Design review of a nanobody against a Geobacillus DUF2642 protein

A phenylalanine near the N-terminus of the target, a DUF2642 domain-containing protein from Geobacillus, stood out in this site because framework, CDR2 and CDR3 residues of the starting nanobody all met it. The structures and binding effects described here were predicted by computation, and none was measured in a laboratory.

Target sequence: MDFAATFEEQLRRLIGETLQVATDNNLIEGQLTDVEDGTIEIQAEAGGYERETRTVLIPLTAVNFVREV

Starting nanobody: QVQLVESGGGSVQAGGSLRLSCAASGKTSNIFVVGWFRQAPGKEREGVAALVPKTGSAYYADSVKGRFTVSLDNAKNTVYLQMNSLKPEDTALYYCAAVEAFYRDLSDPKIYAYWGQGTQVTVSA

Structure prediction before any mutation:
């Protein structure tokens, strides 16, 4: 890879990881499950005391950074 | 807090090789990216290479691609920059830097939170 590689290509290397994804107003925590067509797919907990998950789709243009949990 | 210390700089003739080291200490478990930067006199600091320790992904500036290689020794908490086929244009003060997140532009020095003091590389014709 080089610095010219797109952010999408860089994030594909992180598929499978549990990450925090930062947008302007939110911090979304979950497993990165797909990166395609300018969108990332996160399996996030829906909240509450039950172990529920939901799919969150985030445009790459909305992602400021990602980091480890 | 993370402390970074570069070493391995020196003088070499064109075509030669050097290996720089960036030893990290302190709370290093949260480091997501380590970058190498360089600054020649009178010029702005520029990105040379970056490494994501978790995945082993490496990134290079076009001017060094194919000549420089980054690598990691986890046991020593040390990132290396192997510099081959050195040119006089590679003469600069080299810095390592680190940050705790993966940002869109890894070549931008403004995203890095921790910096070493630098090590000089001089390449003579």
């Amino acid at each position: 890879m080089d610095f010219a590689a797109t952010f999408e290509e860089q994030l594909r290397r992180l598929i499978g990881e549990t990450l925090q994804v930062a947008t302007d107003n939110n911090l979304i925590e979950g497993q990165l499950t797909d990166v395609e067509d300018g969108t990332i797919e996160i399996q996030a907990e829906a909240g509450g005391y039950e172990r529920e998950t939901r799919t969150v789709l985030i445009p790459l243009t909305a992602v400021n950074f990602v980091r480890e949990v | 807090q993370v402390q970074l210390v570069e070493s391995g700089g020196g003088s070499v003739q064109a075509g030669g090789s050097l290996r720089l080291s960036c030893a990290a200490s302190g709370k290093t478990s949260n480091i997501f990216v380590v970058g190498w930067f360089r600054q020649a006199p009178g010029k702005e600091r520029e990105g040379v290479a970056a490494l994501v320790p978790k995945t082993g992904s490496a990134y290079y500036a076009d001017s060094v691609k194919g000549r420089f290689t980054v690598s990691l020794d986890n046991a020593k908490n040390t990132v290396y920059l192997q510099m081959n086929s050195l040119k006089p244009e590679d003469t600069a003060l080299y810095y390592c830097a680190a940050v705790e997140a993966f940002y869109r532009d890894l070549s931008d020095p403004k995203i890095y939170a921790y910096w070493g003091q630098g090590t000089q590389v001089t390449v003579s014709a």

Numbering runs sequentially along each chain and follows no antibody scheme. That phenylalanine, target F3, lay on a helical face with F7, Q10, L11, R13 and L14, beside a target strand carrying F65, V66 and R67. The binder's CDR2 lay mainly along the helix, while CDR1 and CDR3 reached both helix and strand. All changes were made in the binder.

The first candidate carried Y59R, replacing a CDR2 tyrosine that rested against target M1, D2, F3 and Q10. With Y59R, the modelled complex seemed more loosely bound than the start. No reliable binding pose emerged, so the contacts could not explain the loss.

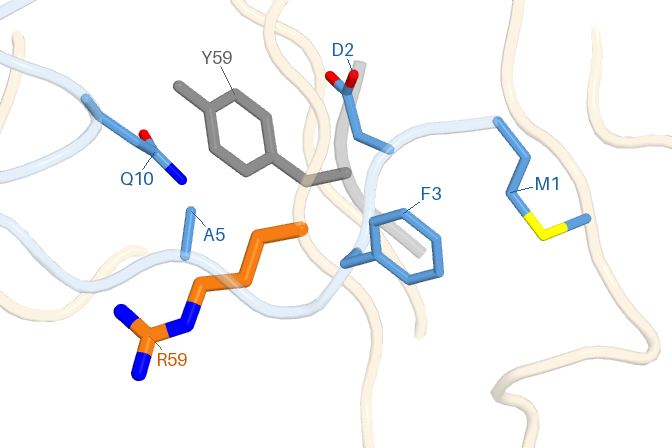
Y59R beside target M1, D2, F3 and Q10, with the old side chain in gray, the new one in orange and target residues in blue. Only one of the repeated predictions is pictured each time, with dashes for its possible hydrogen bonds; a bond that most other predictions lack is treated as absent in the text.

S57G removed a CDR2 side chain that hydrogen-bonded to target R13. On this prediction, S57G would make binding much stronger, and it became the running best. The glycine only grazed target Q10 and R13, but binder T55 gained a hydrogen bond to the former and contact with the latter, and binder K54 reached target L14. Some contacts were lost, including those of binder Y60 and A61 with target F3. Glycine may have let the loop bend or settle closer to the helix.

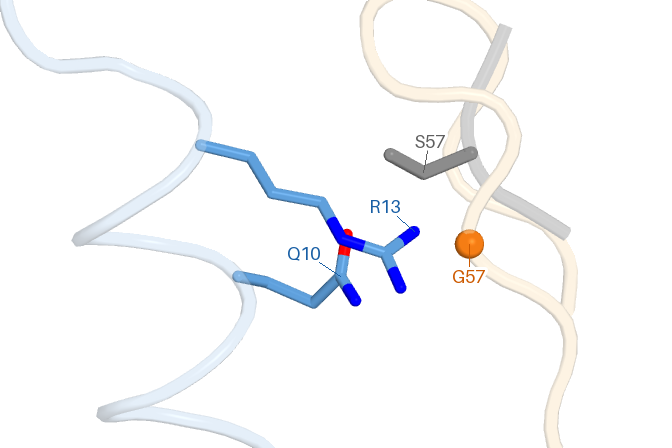
S57G with target Q10 and R13.

The next candidate paired G57T with D105W in CDR3, where the aspartate only brushed target F3. The pair was flagged as probably far looser than the running best in the prediction, and the binder could not be placed with confidence. A branched threonine may have crowded the loop, but its effect could not be separated from the tryptophan's.

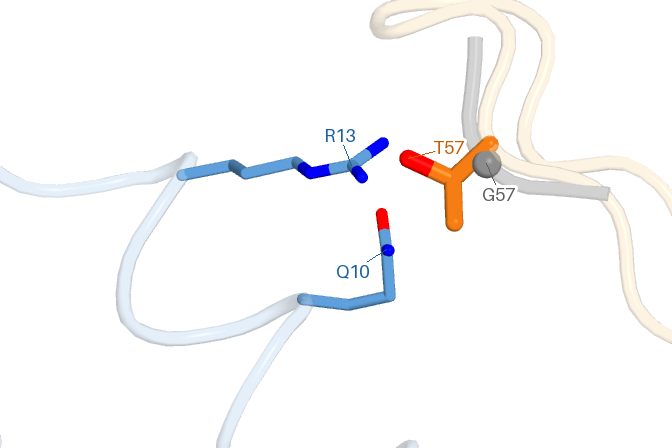
G57T laid onto the earlier design's pose, with target Q10 and R13.

G57Q alone put a long polar side chain where glycine skimmed target Q10 and R13. Judged against the running best, it conferred greatly diminished predicted binding. No dependable pose was found. Glutamine can form hydrogen bonds, but that apparently did not make up for the room or flexibility of glycine.

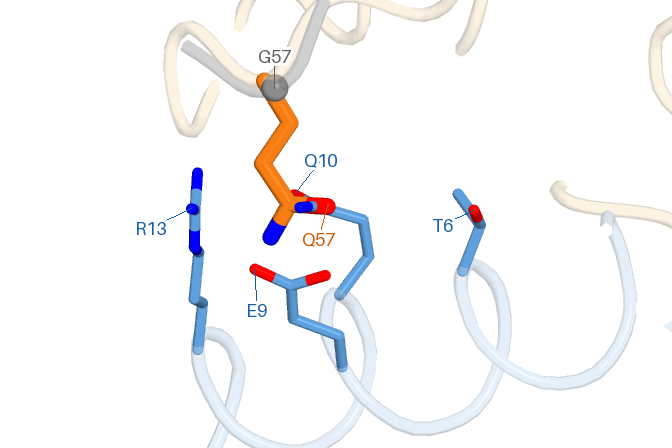
G57Q laid onto the earlier design's pose, with target T6, E9, Q10 and R13.

F102V changed the CDR3 residue that sat against target F7, Q10, L11 and V66 and shared a backbone hydrogen bond with V66. In the model, F102V in the binder weakened binding sharply. Valine kept the backbone bond and still touched target F7 and Q10, but its side chain no longer reached L11 or V66. It was probably too short to fill this hydrophobic space between helix and strand.

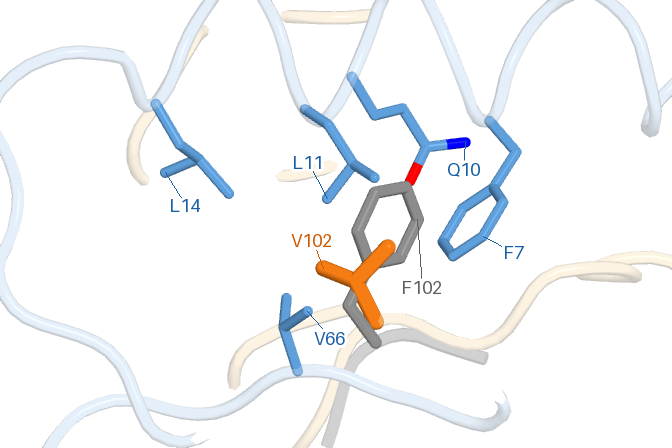
F102V among target F7, Q10, L11, L14 and V66.

G57A and D105A placed alanine at two positions in light contact with the helix, the first near target Q10 and R13 and the second near target F3. With both changes, the computed complex seemed far more loosely bound, and its pose was uncertain. Even a methyl group may have been too much at binder position 57, although this candidate did not isolate it.

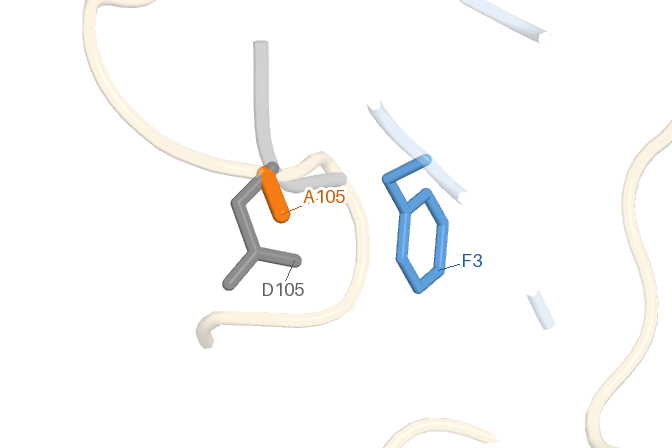
D105A laid onto the earlier design's pose, with target F3.

D105M changed only the aspartate at the edge of target F3. On this prediction, it would make binding weaker. Methionine found no lasting contact, while interactions around the target's N-terminus rearranged and binder T55 lost target L14. The added hydrophobic side chain seemed to have nothing to bury itself against.

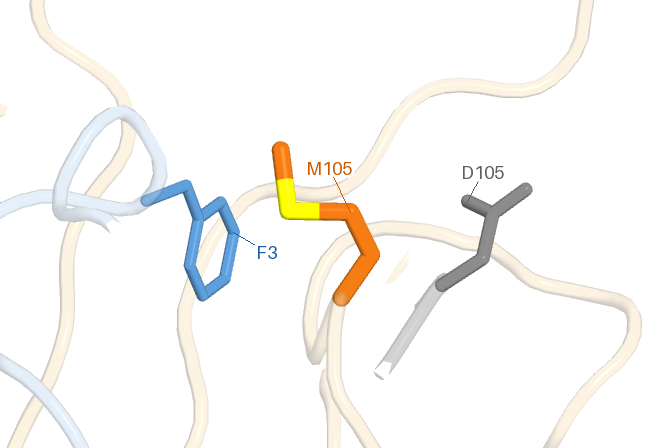
D105M with target F3.

G57E introduced a negative charge where glycine lay close to target Q10 and R13. The prediction flagged it as probably much looser than the running best, with no trustworthy pose. A salt bridge to target R13 was chemically plausible, but keeping glycine's size or backbone freedom appeared to matter more than matching charge.

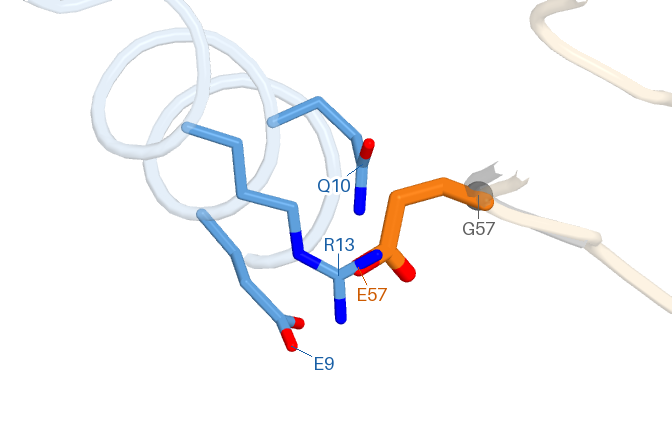
G57E laid onto the earlier design's pose, with target E9, Q10 and R13.

P53V and R104P came together. Binder P53 in CDR2 had no stable target contact, while R104 in CDR3 leaned on target F7 and hydrogen-bonded to the backbone of target L60 and V63. Judged against the running best, the pair conferred improved predicted binding, and both were carried forward with S57G. P104 kept the contact with target F7 without those hydrogen bonds, V53 made no lasting contact, and binder Y59 gained a bond to the backbone of target T6. Proline may have stiffened CDR3, or valine may have relaxed CDR2, so neither could take sole credit.

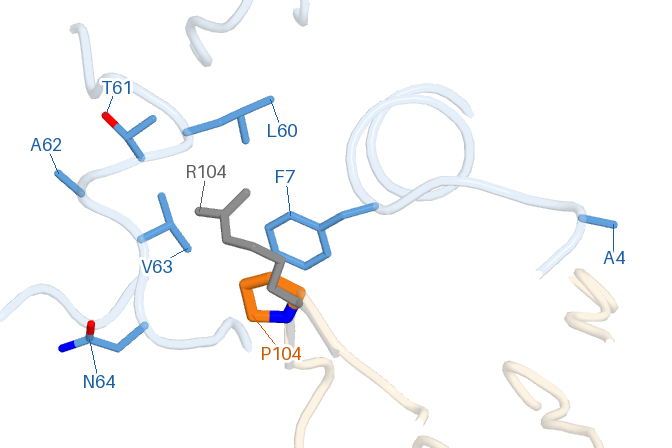
R104P with target F7, L60, V63 and nearby residues.

F102Y and Y103V altered neighboring CDR3 residues, the first lodged among target F7, Q10, L11 and V66 and the second lying on target F65. As computed, these changes in the binder weakened binding greatly. Y102 kept its hold on target V66 but shifted toward L14 and E68, hydrogen-bonding to the latter, and V103 lost target F65. The hydroxyl may have drawn the ring out of its hydrophobic seat, though losing the adjacent aromatic could have mattered as much.

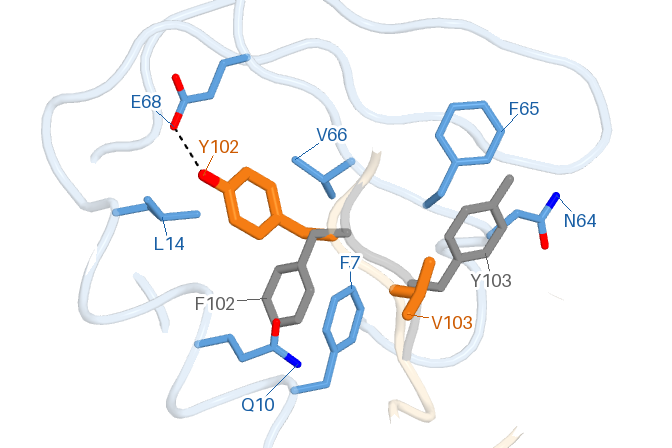
F102Y and Y103V with target F7, Q10, L14, F65, V66 and E68.

F32R replaced the CDR1 ring that covered target L14, R67 and E68. With F32R, the predicted complex seemed more loosely bound. Arginine formed a salt bridge with target E68 but gave up L14 and R67, which suggested that the charge pair was worth less than broad aromatic contact.

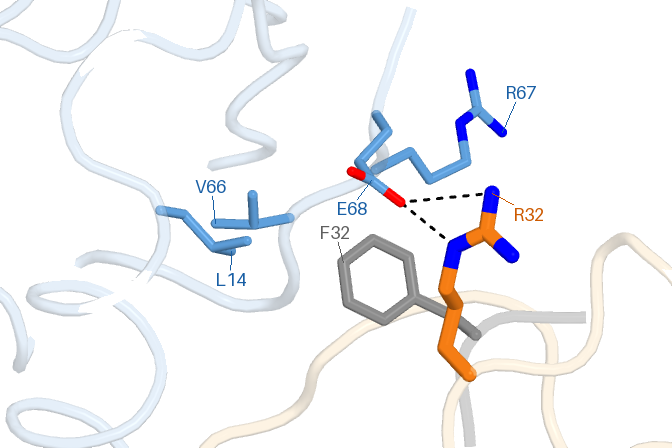
F32R with target L14, V66, R67 and E68.

P104V exchanged the newly adopted proline, which touched target F7. On this prediction, P104V would make binding much weaker. Valine touched the same residue, so the contacts did not explain the drop. Proline's restraint on the CDR3 backbone was a possible reason.

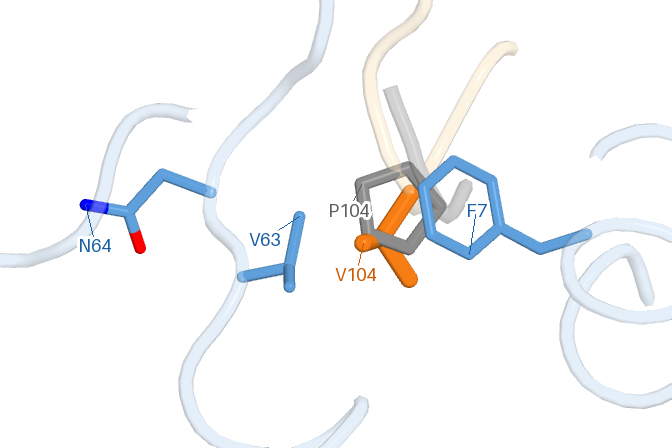
P104V with target F7, V63 and N64.

Y59R was then tried on the current running best, in which the tyrosine contacted target F3, T6 and Q10 and hydrogen-bonded to the T6 backbone. It was flagged as probably indistinguishable in predicted binding and was not kept. Arginine stayed against target T6 and bonded to the backbone of target D2, perhaps offsetting the lost ring. Since the same change had hurt the starting design, its cost seemed to depend on the surrounding loops.

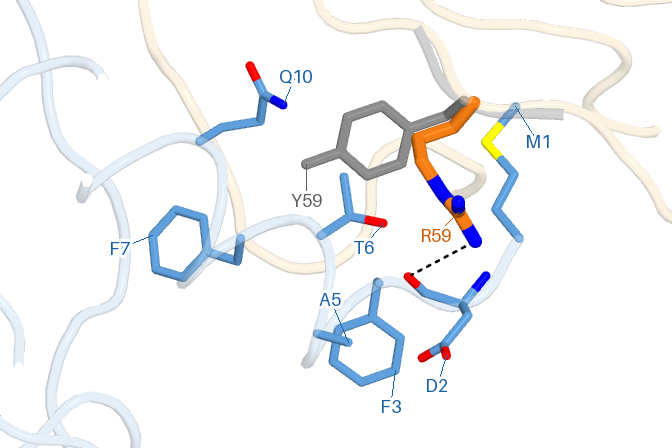
Y59R with target D2, F3, T6, Q10 and their neighbors.

F32V put a small hydrophobic residue in place of the ring spanning target L14, R67 and E68. Judged against the running best, it conferred much diminished binding in the model. Valine made no persistent contact, and binder K54 and T55 both lost target L14. As with arginine, the likely problem was the loss of the ring's broad surface, which may also have supported CDR2.

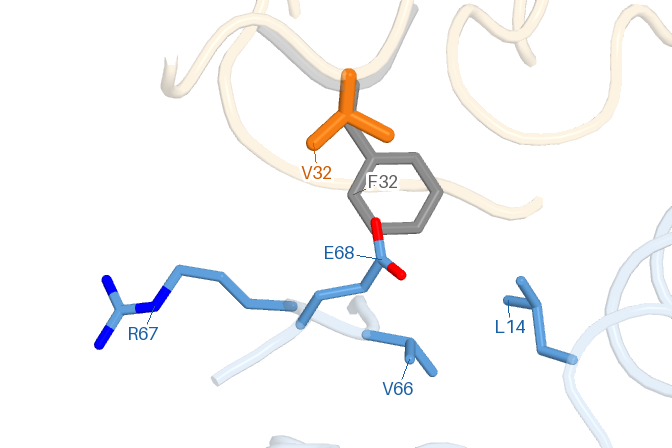
F32V with target L14, V66, R67 and E68.

G57L added hydrophobic bulk where glycine barely met target Q10 and R13. By computation, G57L in the binder weakened binding severely. Leucine did lie against both residues, but binder T55 lost its contact with target R13. Direct contact from this position appeared to be a poor trade for the loop fit that glycine allowed.

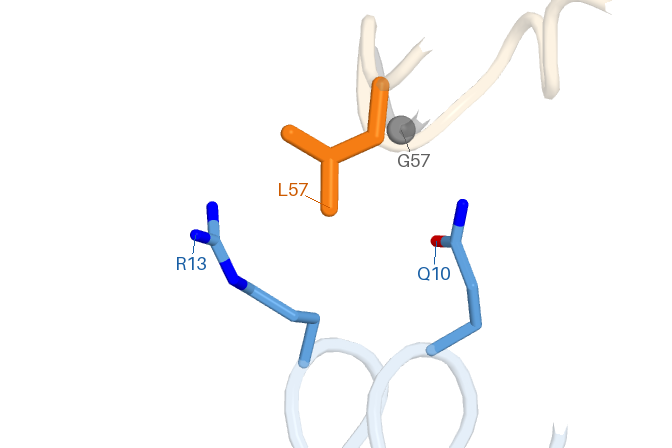
G57L with target Q10 and R13.

E100D shortened an acidic CDR3 residue that only grazed target R67. With E100D, the modelled complex seemed about as tightly bound, and the running best stayed as it was. Aspartate kept the charge and the same marginal contact, consistent with a peripheral position.

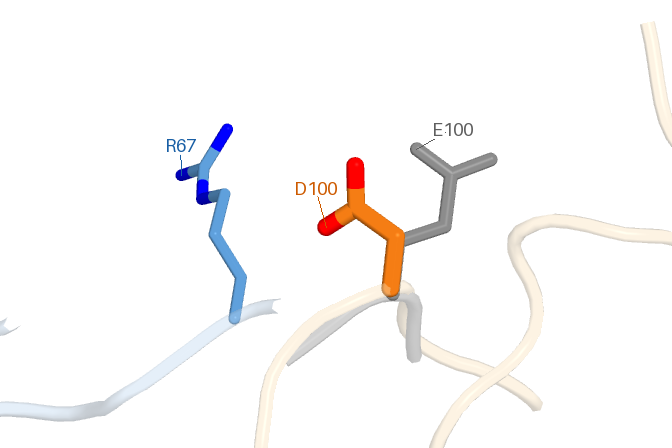
E100D with target R67.

F102L put an aliphatic side chain in place of the ring seated among target F7, Q10, L11 and V66. On this prediction, F102L would make binding stronger, and it joined the running best. Leucine retained those partners and the backbone bond to target V66, so the contacts alone did not explain the gain. It may have offered the reach that valine lacked while fitting more easily than an aromatic ring.

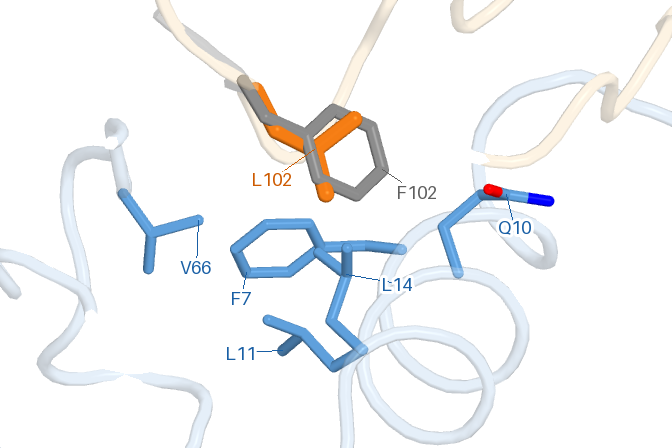
F102L among target F7, Q10, L11, L14 and V66.

V99R placed a long charged residue at a CDR3 position with no regular target contact. The prediction flagged it as probably far looser than the running best. Arginine made no steady contact either, and the binder took a different pose. The valine may have helped support the shape of CDR3.

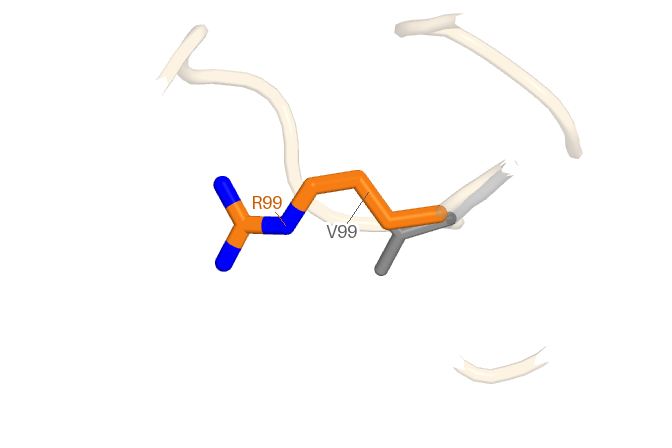
V99R with the old binder laid onto the new pose and no target residue near enough to draw.

The best design overall carried P53V, S57G, F102L and R104P. It was predicted to bind far better than the start, with moderate confidence in its modelled interface.

Final nanobody: QVQLVESGGGSVQAGGSLRLSCAASGKTSNIFVVGWFRQAPGKEREGVAALVVKTGGAYYADSVKGRFTVSLDNAKNTVYLQMNSLKPEDTALYYCAAVEALYPDLSDPKIYAYWGQGTQVTVSA

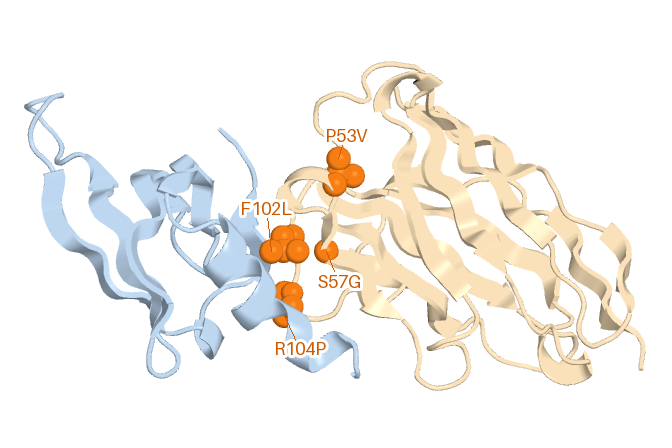
The whole final complex, with the target in pale blue, the binder in pale orange and side chains that differ from the start as orange spheres.

In CDR3, the predictions favored a hydrophobic residue at binder position 102 long enough to reach target L11 and V66, with its backbone bonded to the strand. Leucine did best there, ahead of phenylalanine. They favored proline over valine at 104, against target F7. Binder A101 and Y103 covered target F65, and binder L106 and S107 met target F3, although none of these was changed on its own. In CDR1, phenylalanine at 32 was preferred across target L14, R67 and E68.

In CDR2, the predictions strongly favored glycine at 57, with binder T55 hydrogen-bonded to target Q10 and binder K54 forming salt bridges with target E17 and E68. Tyrosine was the safer choice at 59, and the separate value of valine at 53 remained unknown. The predictions argued against every side chain tried at 57, valine at 32 or 102, arginine at 32 or 99, and methionine at 105. Overall, they suggested that this target rewarded loop fit and well-sized hydrophobic contacts more than added charge or bulk.